# Reshaping a minibinder for a Burkholderiales helix-turn-helix protein

A cysteine lies on one helix of this binding site, with small alanines nearby and lysines and arginines around the edges. The target is a helix-turn-helix protein from Burkholderiales, and the starting binder is a 78-residue design with three helices.

Target sequence: MKERPSPRKGSPSAESKRHFAGTDNPRHLRIINALQVRPRPREDVDRISGASNGPELIAELRRRGLDVPCSRTPCIDKDGFEVLRGIYHLTDSDKARLCAWLARRAKGGRP

Starting binder: SKEEELYEAITKANSKLYKIVIEEDEDFIESGEITKEDIKKALKELIKNKFKALKKGEKSDSEEMKEALEYYAEMAKQ

Predicted starting complex, target first:
């Protein structure tokens, strides 16, 4: 029986390793594929997913193990007011989790 | 050619990913659930899919292509 090195430190807010739990939701998959190409503003996420609830779909992906940060960028809306525009992207860790998920899927079929 | 430059830029942008996957999925690799070869195959497939998606966008949406090329050109710097 082999002993592993100690687990990650128990520091507050320490990043624990997590895995993408996967999804078979077509809207999730469309969003993931689009973000794999490049960062997307919120309106692209809505359009690509086929729904007007893109942020909610992003929240679902976050619950399944992705981070998908949203950067805020100032812009001018139709009425001339300055507003913040959300830009979603995949971190390097997000991309790694998705790569590992694809590897598991290809090897063992879908869970 | 532009196609080769694009493919190379996508490959460079993803070049660090293999090490990150190995580091984050040590448990699965040690247990034998996935192998390093499985990860290499998955990474190759991801790069091909990104390239294929960008080529399709180039044919149908020049603004999408322009934004993607700019993104990957910036990513290729580091």
């Amino acid at each position: 029986m082999k002993e592993r090195p100690s687990p990650r430190k128990g520091s507050p807010s320490a990043e624990s390793k997590r895995h993408f739990a996967g999804t078979d939701n077509p809207r999730h998959l469309r969003i993931i594929n689009a973000l794999q190409v490049r960062p997307r503003p919120r309106e692209d996420v809505d359009r690509i997913s086929g729904a007007s609830n893109g942020p909610e779909l992003i929240a679902e992906l976050r619950r399944r193990g992705l981070d998908v940060p949203c950067s805020r960028t100032p812009c001018i809306d139709k009425d001339g007011f300055e507003v913040l525009r959300g830009i979603y992207h995949l971190t390097d860790s997000d991309k790694a989790r998705l790569c590992a998920w694809l590897a598991r899927r290809a090897k063992g079929g879908r869970p | 050619s532009k196609e080769e430059e694009l493919y190379e830029a996508i490959t460079k942008a993803n070049s660090k990913l293999y090490k990150i996957v190995i580091e984050e999925d040590e448990d699965f690799i040690e247990s034998g659930e996935i192998t390093k070869e499985d990860i290499k195959k998955a990474l190759k497939e991801l790069i091909k899919n990104k390239f294929k998606a960008l080529k399709k966008g180039e044919k149908s949406d020049s603004e999408e292509m322009k934004e993607a090329l700019e993104y990957y050109a910036e990513m290729a710097k580091q």

Nothing here has been measured: the structures and all effects on binding are a model's predictions. A script chooses the mutations, always in the binder, and each mutant is compared with the working design, the best one so far.

1. What happens with proline in place of Leu17 and glutamate in place of Asp38? Leu17, in the binder's first helix, rests on target Lys95 and Ala96, while Asp38, in the second, forms a salt bridge with target Lys107. Result: the predicted effect is strongly negative. The model cannot place the binder reliably, plausibly because proline disrupts the helix.

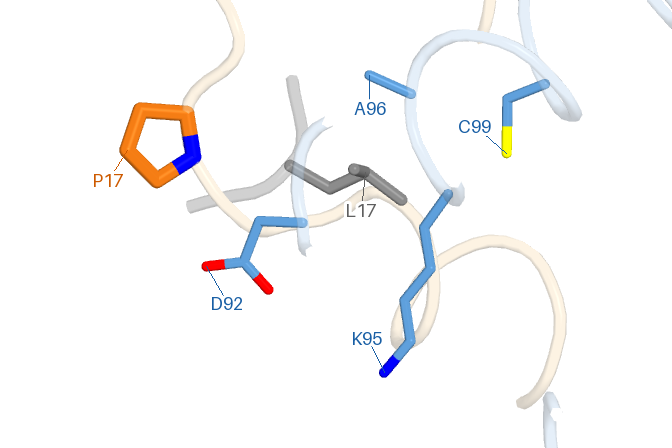
Proline in place of Leu17 near target Lys95 and Ala96, with the old side chain gray, the new one orange and target residues blue. Each close-up shows one of several predicted models, with close polar atoms joined by dashes; only those that persist from model to model count as bonds in the text.

2. What about lysine in place of Glu30 and asparagine in place of Lys52? Neither original residue keeps a contact with the target. Result: predicted binding is essentially unchanged. The replacements also stay clear of the interface, and neither is kept.

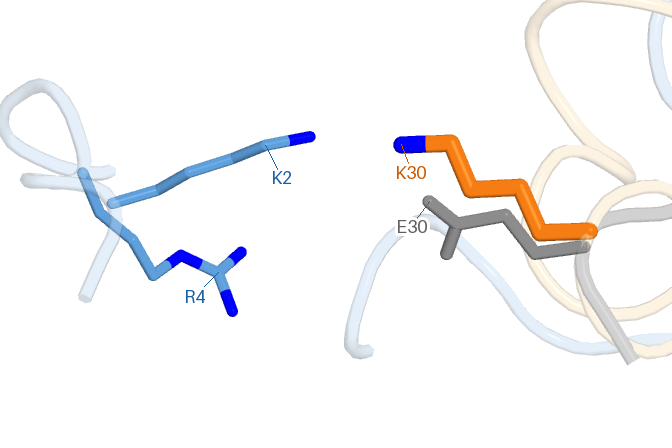
Lysine in place of Glu30, with target Lys2 and Arg4.

3. How does the binder fare with alanine in place of Glu24 and serine in place of Asp27? In the first helix, Glu24 hydrogen-bonds to target Ser93, while Asp27 has no regular partner. Result: this is a much poorer predicted binder. No dependable complex emerges, perhaps partly because alanine's side chain cannot make that bond.

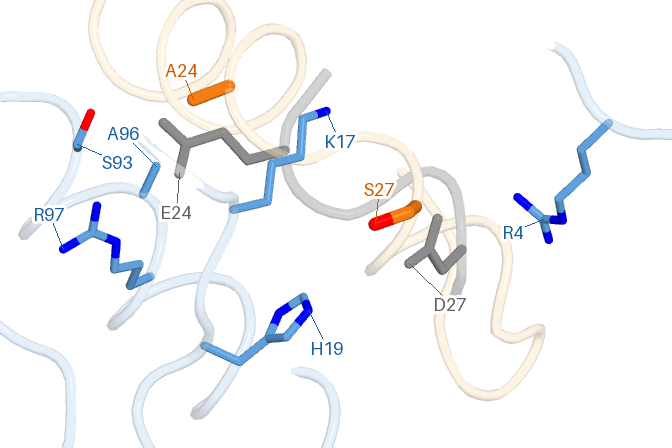
Alanine in place of Glu24 and serine in place of Asp27, overlaid on the earlier pose near target Lys17, Ser93 and Arg97.

4. What comes of isoleucine in place of Leu17 and lysine in place of Glu30? Only Leu17 touches the target, at Lys95 and Ala96. Result: the predicted effect is about neutral, and the working design stays. Isoleucine keeps both contacts and adds target Asp92, suggesting that a similar hydrophobic side chain serves equally well.

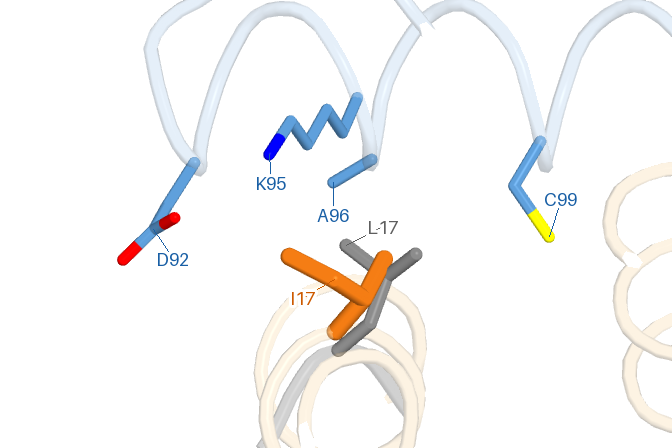
Isoleucine in place of Leu17, with target Asp92, Lys95 and Ala96.

5. What about arginine in place of Leu17 and tyrosine in place of Glu67? Leu17 meets target Lys95 and Ala96, and Glu67, in the third helix, pairs with target Arg38. Result: the predicted effect is sharply negative. The binder's placement becomes uncertain. A positive charge beside the target's lysine and the loss of a salt bridge could both contribute.

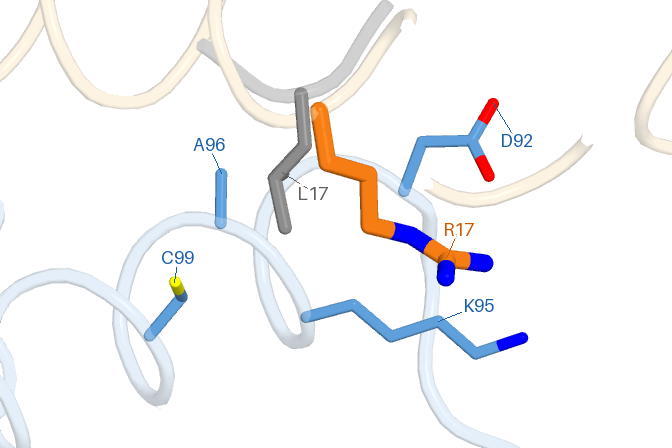
Arginine in place of Leu17, with target Asp92, Lys95 and Ala96.

6. What follows from phenylalanine in place of Glu24 and glutamate in place of Tyr72? Glu24 bonds to target Ser93, while Tyr72, in the third helix, hydrogen-bonds to the backbone of target Gln36 and Val37. Result: the mutant is a poorer predicted binder. Phe24 reaches target Ser16, Lys17, Arg18 and Arg97, but Glu72 only grazes the tyrosine's partners, and some packing on target Ala96 and Leu102 disappears. The losses seem to outweigh the gains.

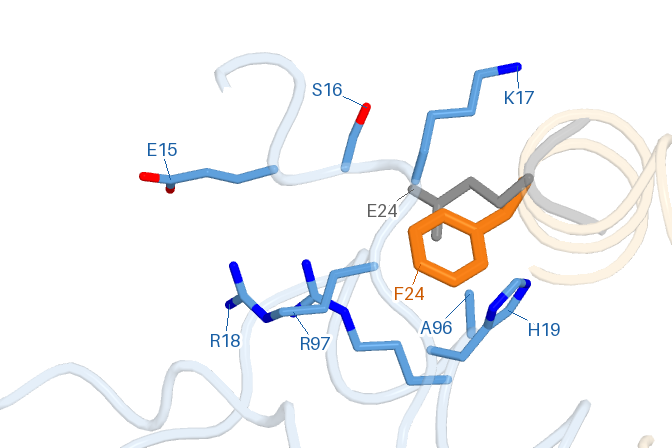
Phenylalanine in place of Glu24, with target Ser16, Lys17, Arg18 and Arg97.

7. What happens with arginine in place of Leu17 and tyrosine in place of Ala42? Leu17 lies against target Lys95 and Ala96, and Ala42, in the second helix, against target Leu102 and Ala103. Result: a far poorer predicted binder. The model finds no convincing arrangement. Arginine may be repelled, and tyrosine may crowd the space between helices.

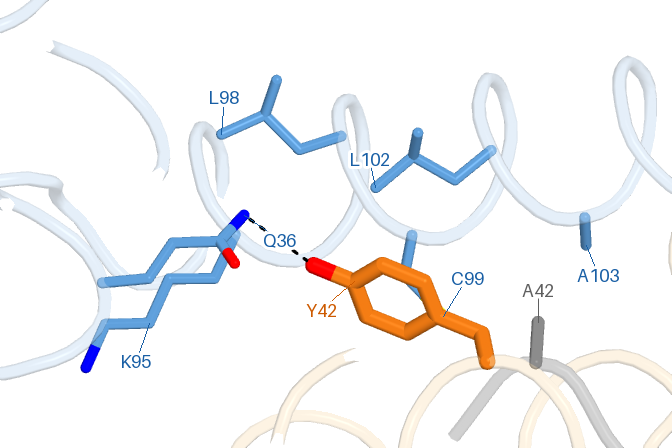
Tyrosine in place of Ala42, with target Cys99, Leu102 and Ala103.

8. How about glycine in place of Val21 and valine in place of Tyr71? Val21, in the first helix, touches target Ala96 and Cys99, and Tyr71, in the third, covers target loop residues Arg38 and Pro39. Result: the predicted effect is large and negative. No reliable pose remains. Both mutations remove packing surface, and glycine may also loosen the helix.

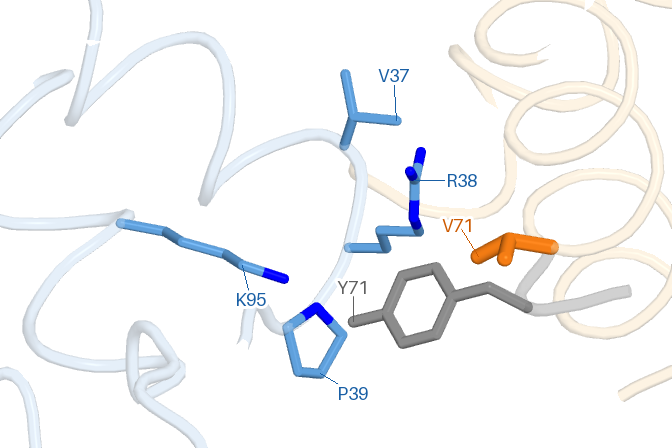
Valine in place of Tyr71, with target Val37, Arg38 and Pro39.

9. What do glutamine in place of Glu23 and lysine in place of Leu46 do? Glu23 makes a backbone hydrogen bond to target Lys17, and Leu46, in the second helix, meets target Cys99 and Leu102. Result: they give a much poorer predicted binder. The docking is uncertain, possibly because lysine brings a charge into a hydrophobic patch.

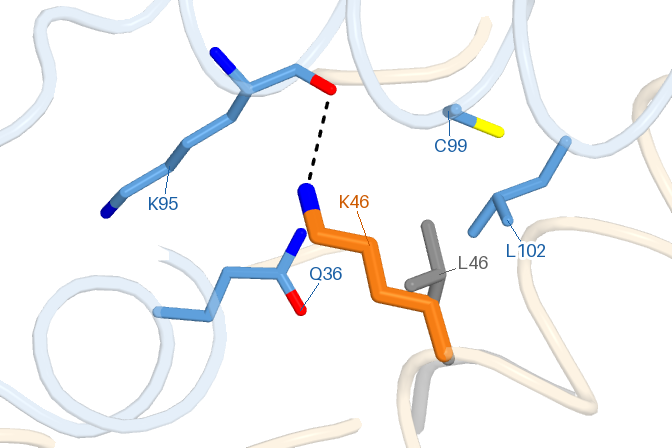
Lysine in place of Leu46, with target Cys99 and Leu102.

10. What about phenylalanine in place of Leu17 and alanine in place of Leu43? Leu17 contacts target Lys95 and Ala96, while Leu43 brushes target Cys99. Result: the predicted effect is negative. Those contacts persist, but binder Glu45 leaves target Leu102 and binder Lys50 loses its hydrogen bond to target Gln36. The changes in size may shift the second helix.

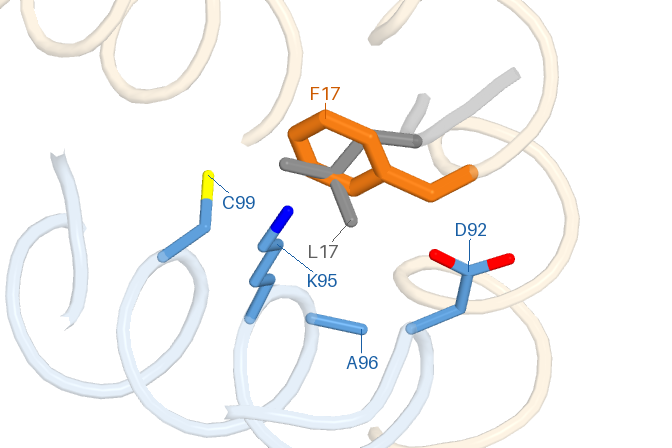
Phenylalanine in place of Leu17, with target Lys95 and Ala96.

11. What happens with glutamate in place of both Asp27 and Asp38? Only Asp38 has a steady partner, target Lys107. Result: this is a poorer predicted binder. The salt bridge survives, but binder Ile34 loses target Arg104, so side-chain length may matter even when charge is preserved.

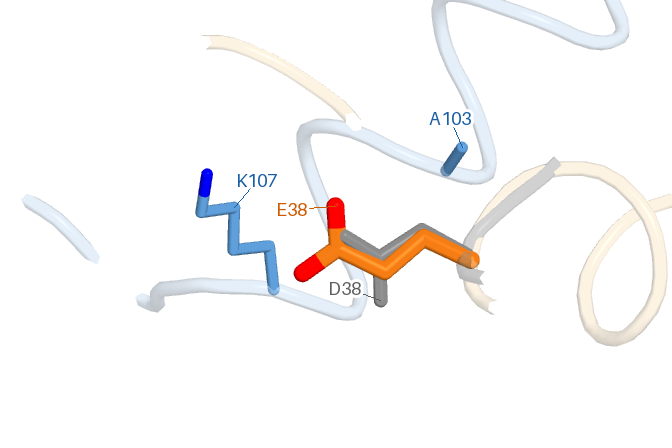
Glutamate in place of Asp38, with target Ala103 and Lys107.

12. What comes of methionine in place of Leu46 and threonine in place of Ala53? Along the second helix, Leu46 touches target Cys99 and Leu102, and Ala53 just reaches target Val37. Result: the predicted effect is positive, and both mutations join the working design. Met46 keeps the leucine's partners and Thr53 settles against Val37, although binder Lys50 loses its bond to target Gln36. Methionine's flexibility or threonine's added bulk could improve the fit.

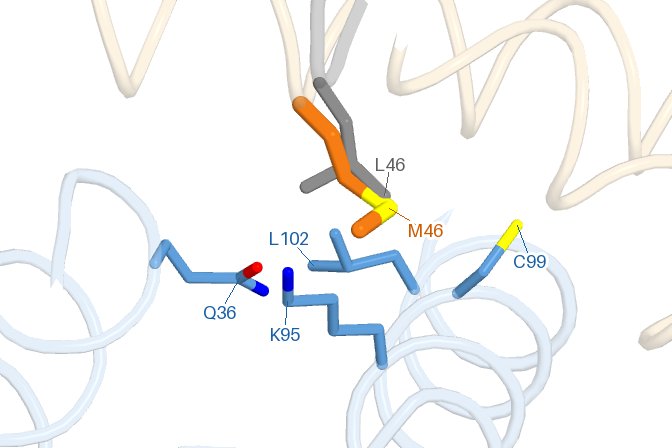
Methionine in place of Leu46, with target Cys99 and Leu102.

13. How does the design fare with valine in place of Phe28 and leucine in place of Ala42? Phe28, in the first helix, leans on target Arg104, and Ala42 now meets target Cys99, Leu102 and Ala103. Result: it becomes a poorer predicted binder. Leu42 keeps those partners, but Val28 loses touch with the target. Hydrogen bonds gained elsewhere apparently cannot offset the missing ring or possible crowding by leucine.

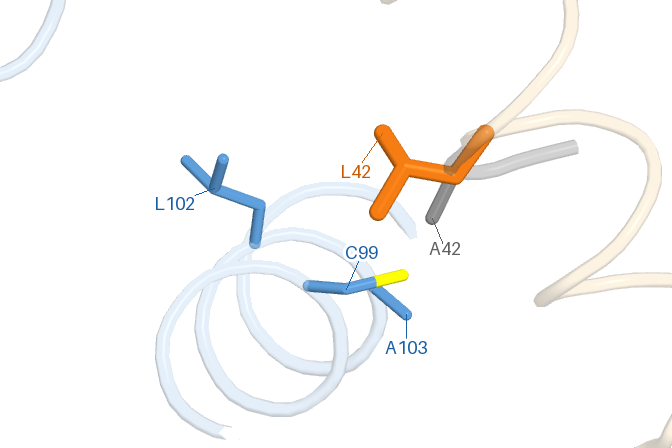
Leucine in place of Ala42, with target Cys99, Leu102 and Ala103.

14. What about tyrosine in place of Val21 and histidine in place of Glu64? Val21 sits on target Ala96 and Cys99, while Glu64, in the third helix, forms salt bridges with target Arg38 and Arg40. Result: the predicted effect is strongly negative. Binder Tyr21 and Leu43 both lose Cys99, and His64 only skims Arg38. An oversized ring and the broken salt bridges are both plausible causes.

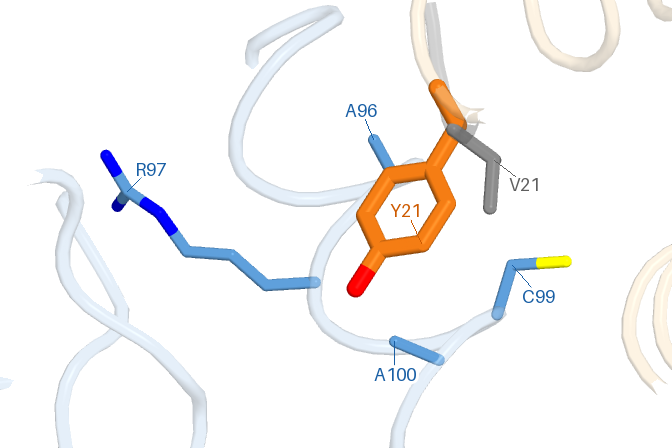
Tyrosine in place of Val21, with target Ala96, Cys99 and Ala100.

15. What if tyrosine in place of Val21 comes with serine in place of Asp38? The valine contacts target Ala96 and Cys99, and the aspartate pairs with target Lys107. Result: a far poorer predicted binder. The complex cannot be modelled with confidence. Tyrosine may not fit, and serine has no charge to offer the lysine.

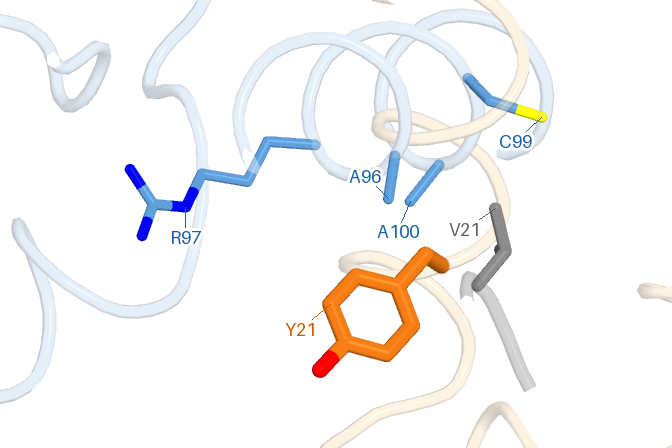
Tyrosine in place of Val21, overlaid on the earlier pose near target Ala96 and Cys99.

16. What follows from phenylalanine in place of Asp25 and glutamate in place of Lys59? Asp25, in the first helix, lightly touches target Ala96, Ala100 and Arg104, while Lys59 lies in a loop without a target partner. Result: this is a better predicted binder, and both mutations are kept. Phe25 spreads over target Ala96, Arg97 and Ala100, whereas Glu59 stays unengaged. Covering the alanines is the likelier explanation, though neither mutation is tested alone.

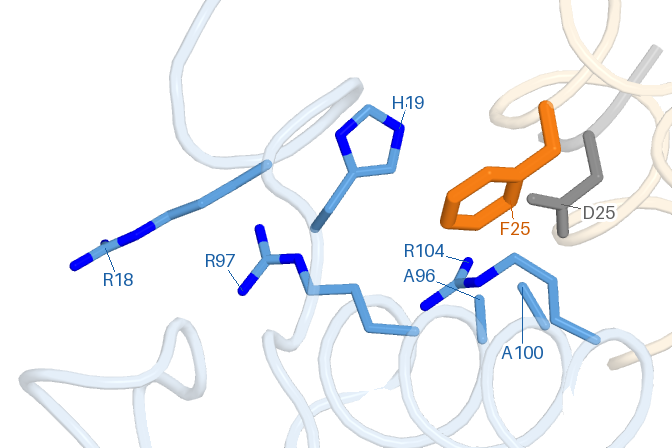
Phenylalanine in place of Asp25, with target His19, Ala96, Arg97 and Ala100.

17. What happens with tyrosine in place of Val21 and glutamine in place of Asn49? Val21 faces target Ala96 and Cys99, and Asn49 makes no lasting target contact. Result: the predicted effect is severely negative. No trustworthy pose appears. Three mutants carrying Tyr21 fare badly with different companions, which points to limited room here.

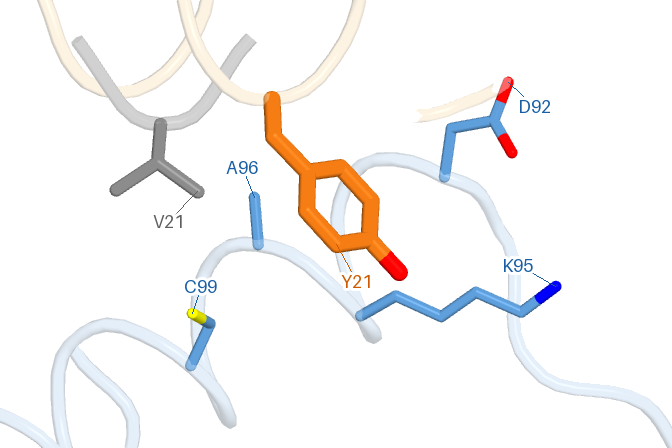
Tyrosine in place of Val21, with target Lys95, Ala96 and Cys99.

18. What do isoleucine in place of Lys50 and glutamate in place of Ser62 do? Lys50, in the second helix, rests on target Gln36, while Ser62, in the third, has no target partner. Result: the predicted effect is positive, and both are carried forward. Ile50 meets target Gln36 and Val37, and Glu62 remains free. Binder Ala42 gains contact with target Cys99, and binder Tyr71 reaches target Val37 and hydrogen-bonds to target Lys95, though binder Tyr72 loses its bond to Val37. Closer hydrophobic packing around that valine may explain the gain.

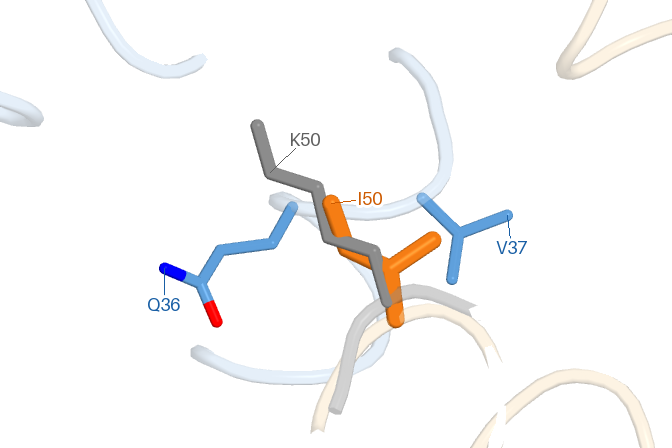
Isoleucine in place of Lys50, with target Gln36 and Val37.

This mutant is the best design overall and a far better predicted binder than the start, with a confidently modelled interface. It carries Phe25, Met46, Ile50, Thr53, Glu59 and Glu62.

Final binder: SKEEELYEAITKANSKLYKIVIEEFEDFIESGEITKEDIKKALKEMIKNIFKTLKKGEESDEEEMKEALEYYAEMAKQ

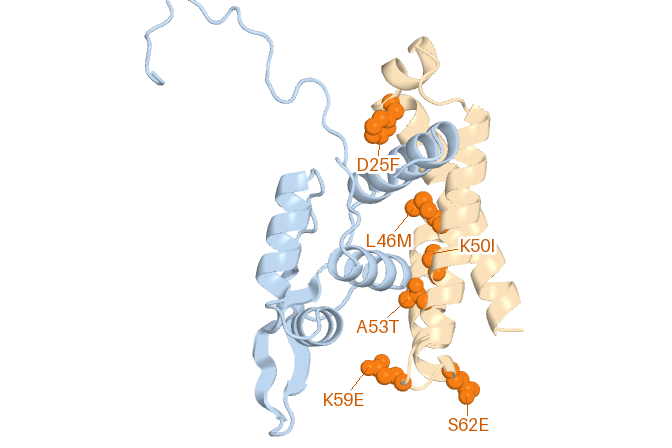
The final complex, with the target pale blue, the binder pale orange and side chains that differ from the start as orange spheres.

## What this target wants from a binder

The predictions favor hydrophobic side chains of suitable size along the target helix bearing Ala96, Cys99, Ala100 and Leu102. On the binder, that means leucine or isoleucine at 17, compact Val21 and Ala42, aromatic Phe25 and Phe28, and methionine at 46. Around target Val37, they favor close packing from binder Ile50, Thr53, Leu54 and Tyr71.

At the edges, the favored designs answer positive charges with acids: binder Asp38 for target Lys107, Glu64 for target Arg38 and Arg40, and Glu67 for target Arg38. They also keep hydrogen bonds from binder Glu24 to target Ser93 and from binder Tyr72 to the backbone of target Gln36.

The predictions argue against proline or arginine at binder position 17, glycine or tyrosine at 21, bulky residues at 42 and lysine at 46. Every mutant pairs two mutations, so these single-position preferences remain inferences, best supported where the same mutation recurs with different companions.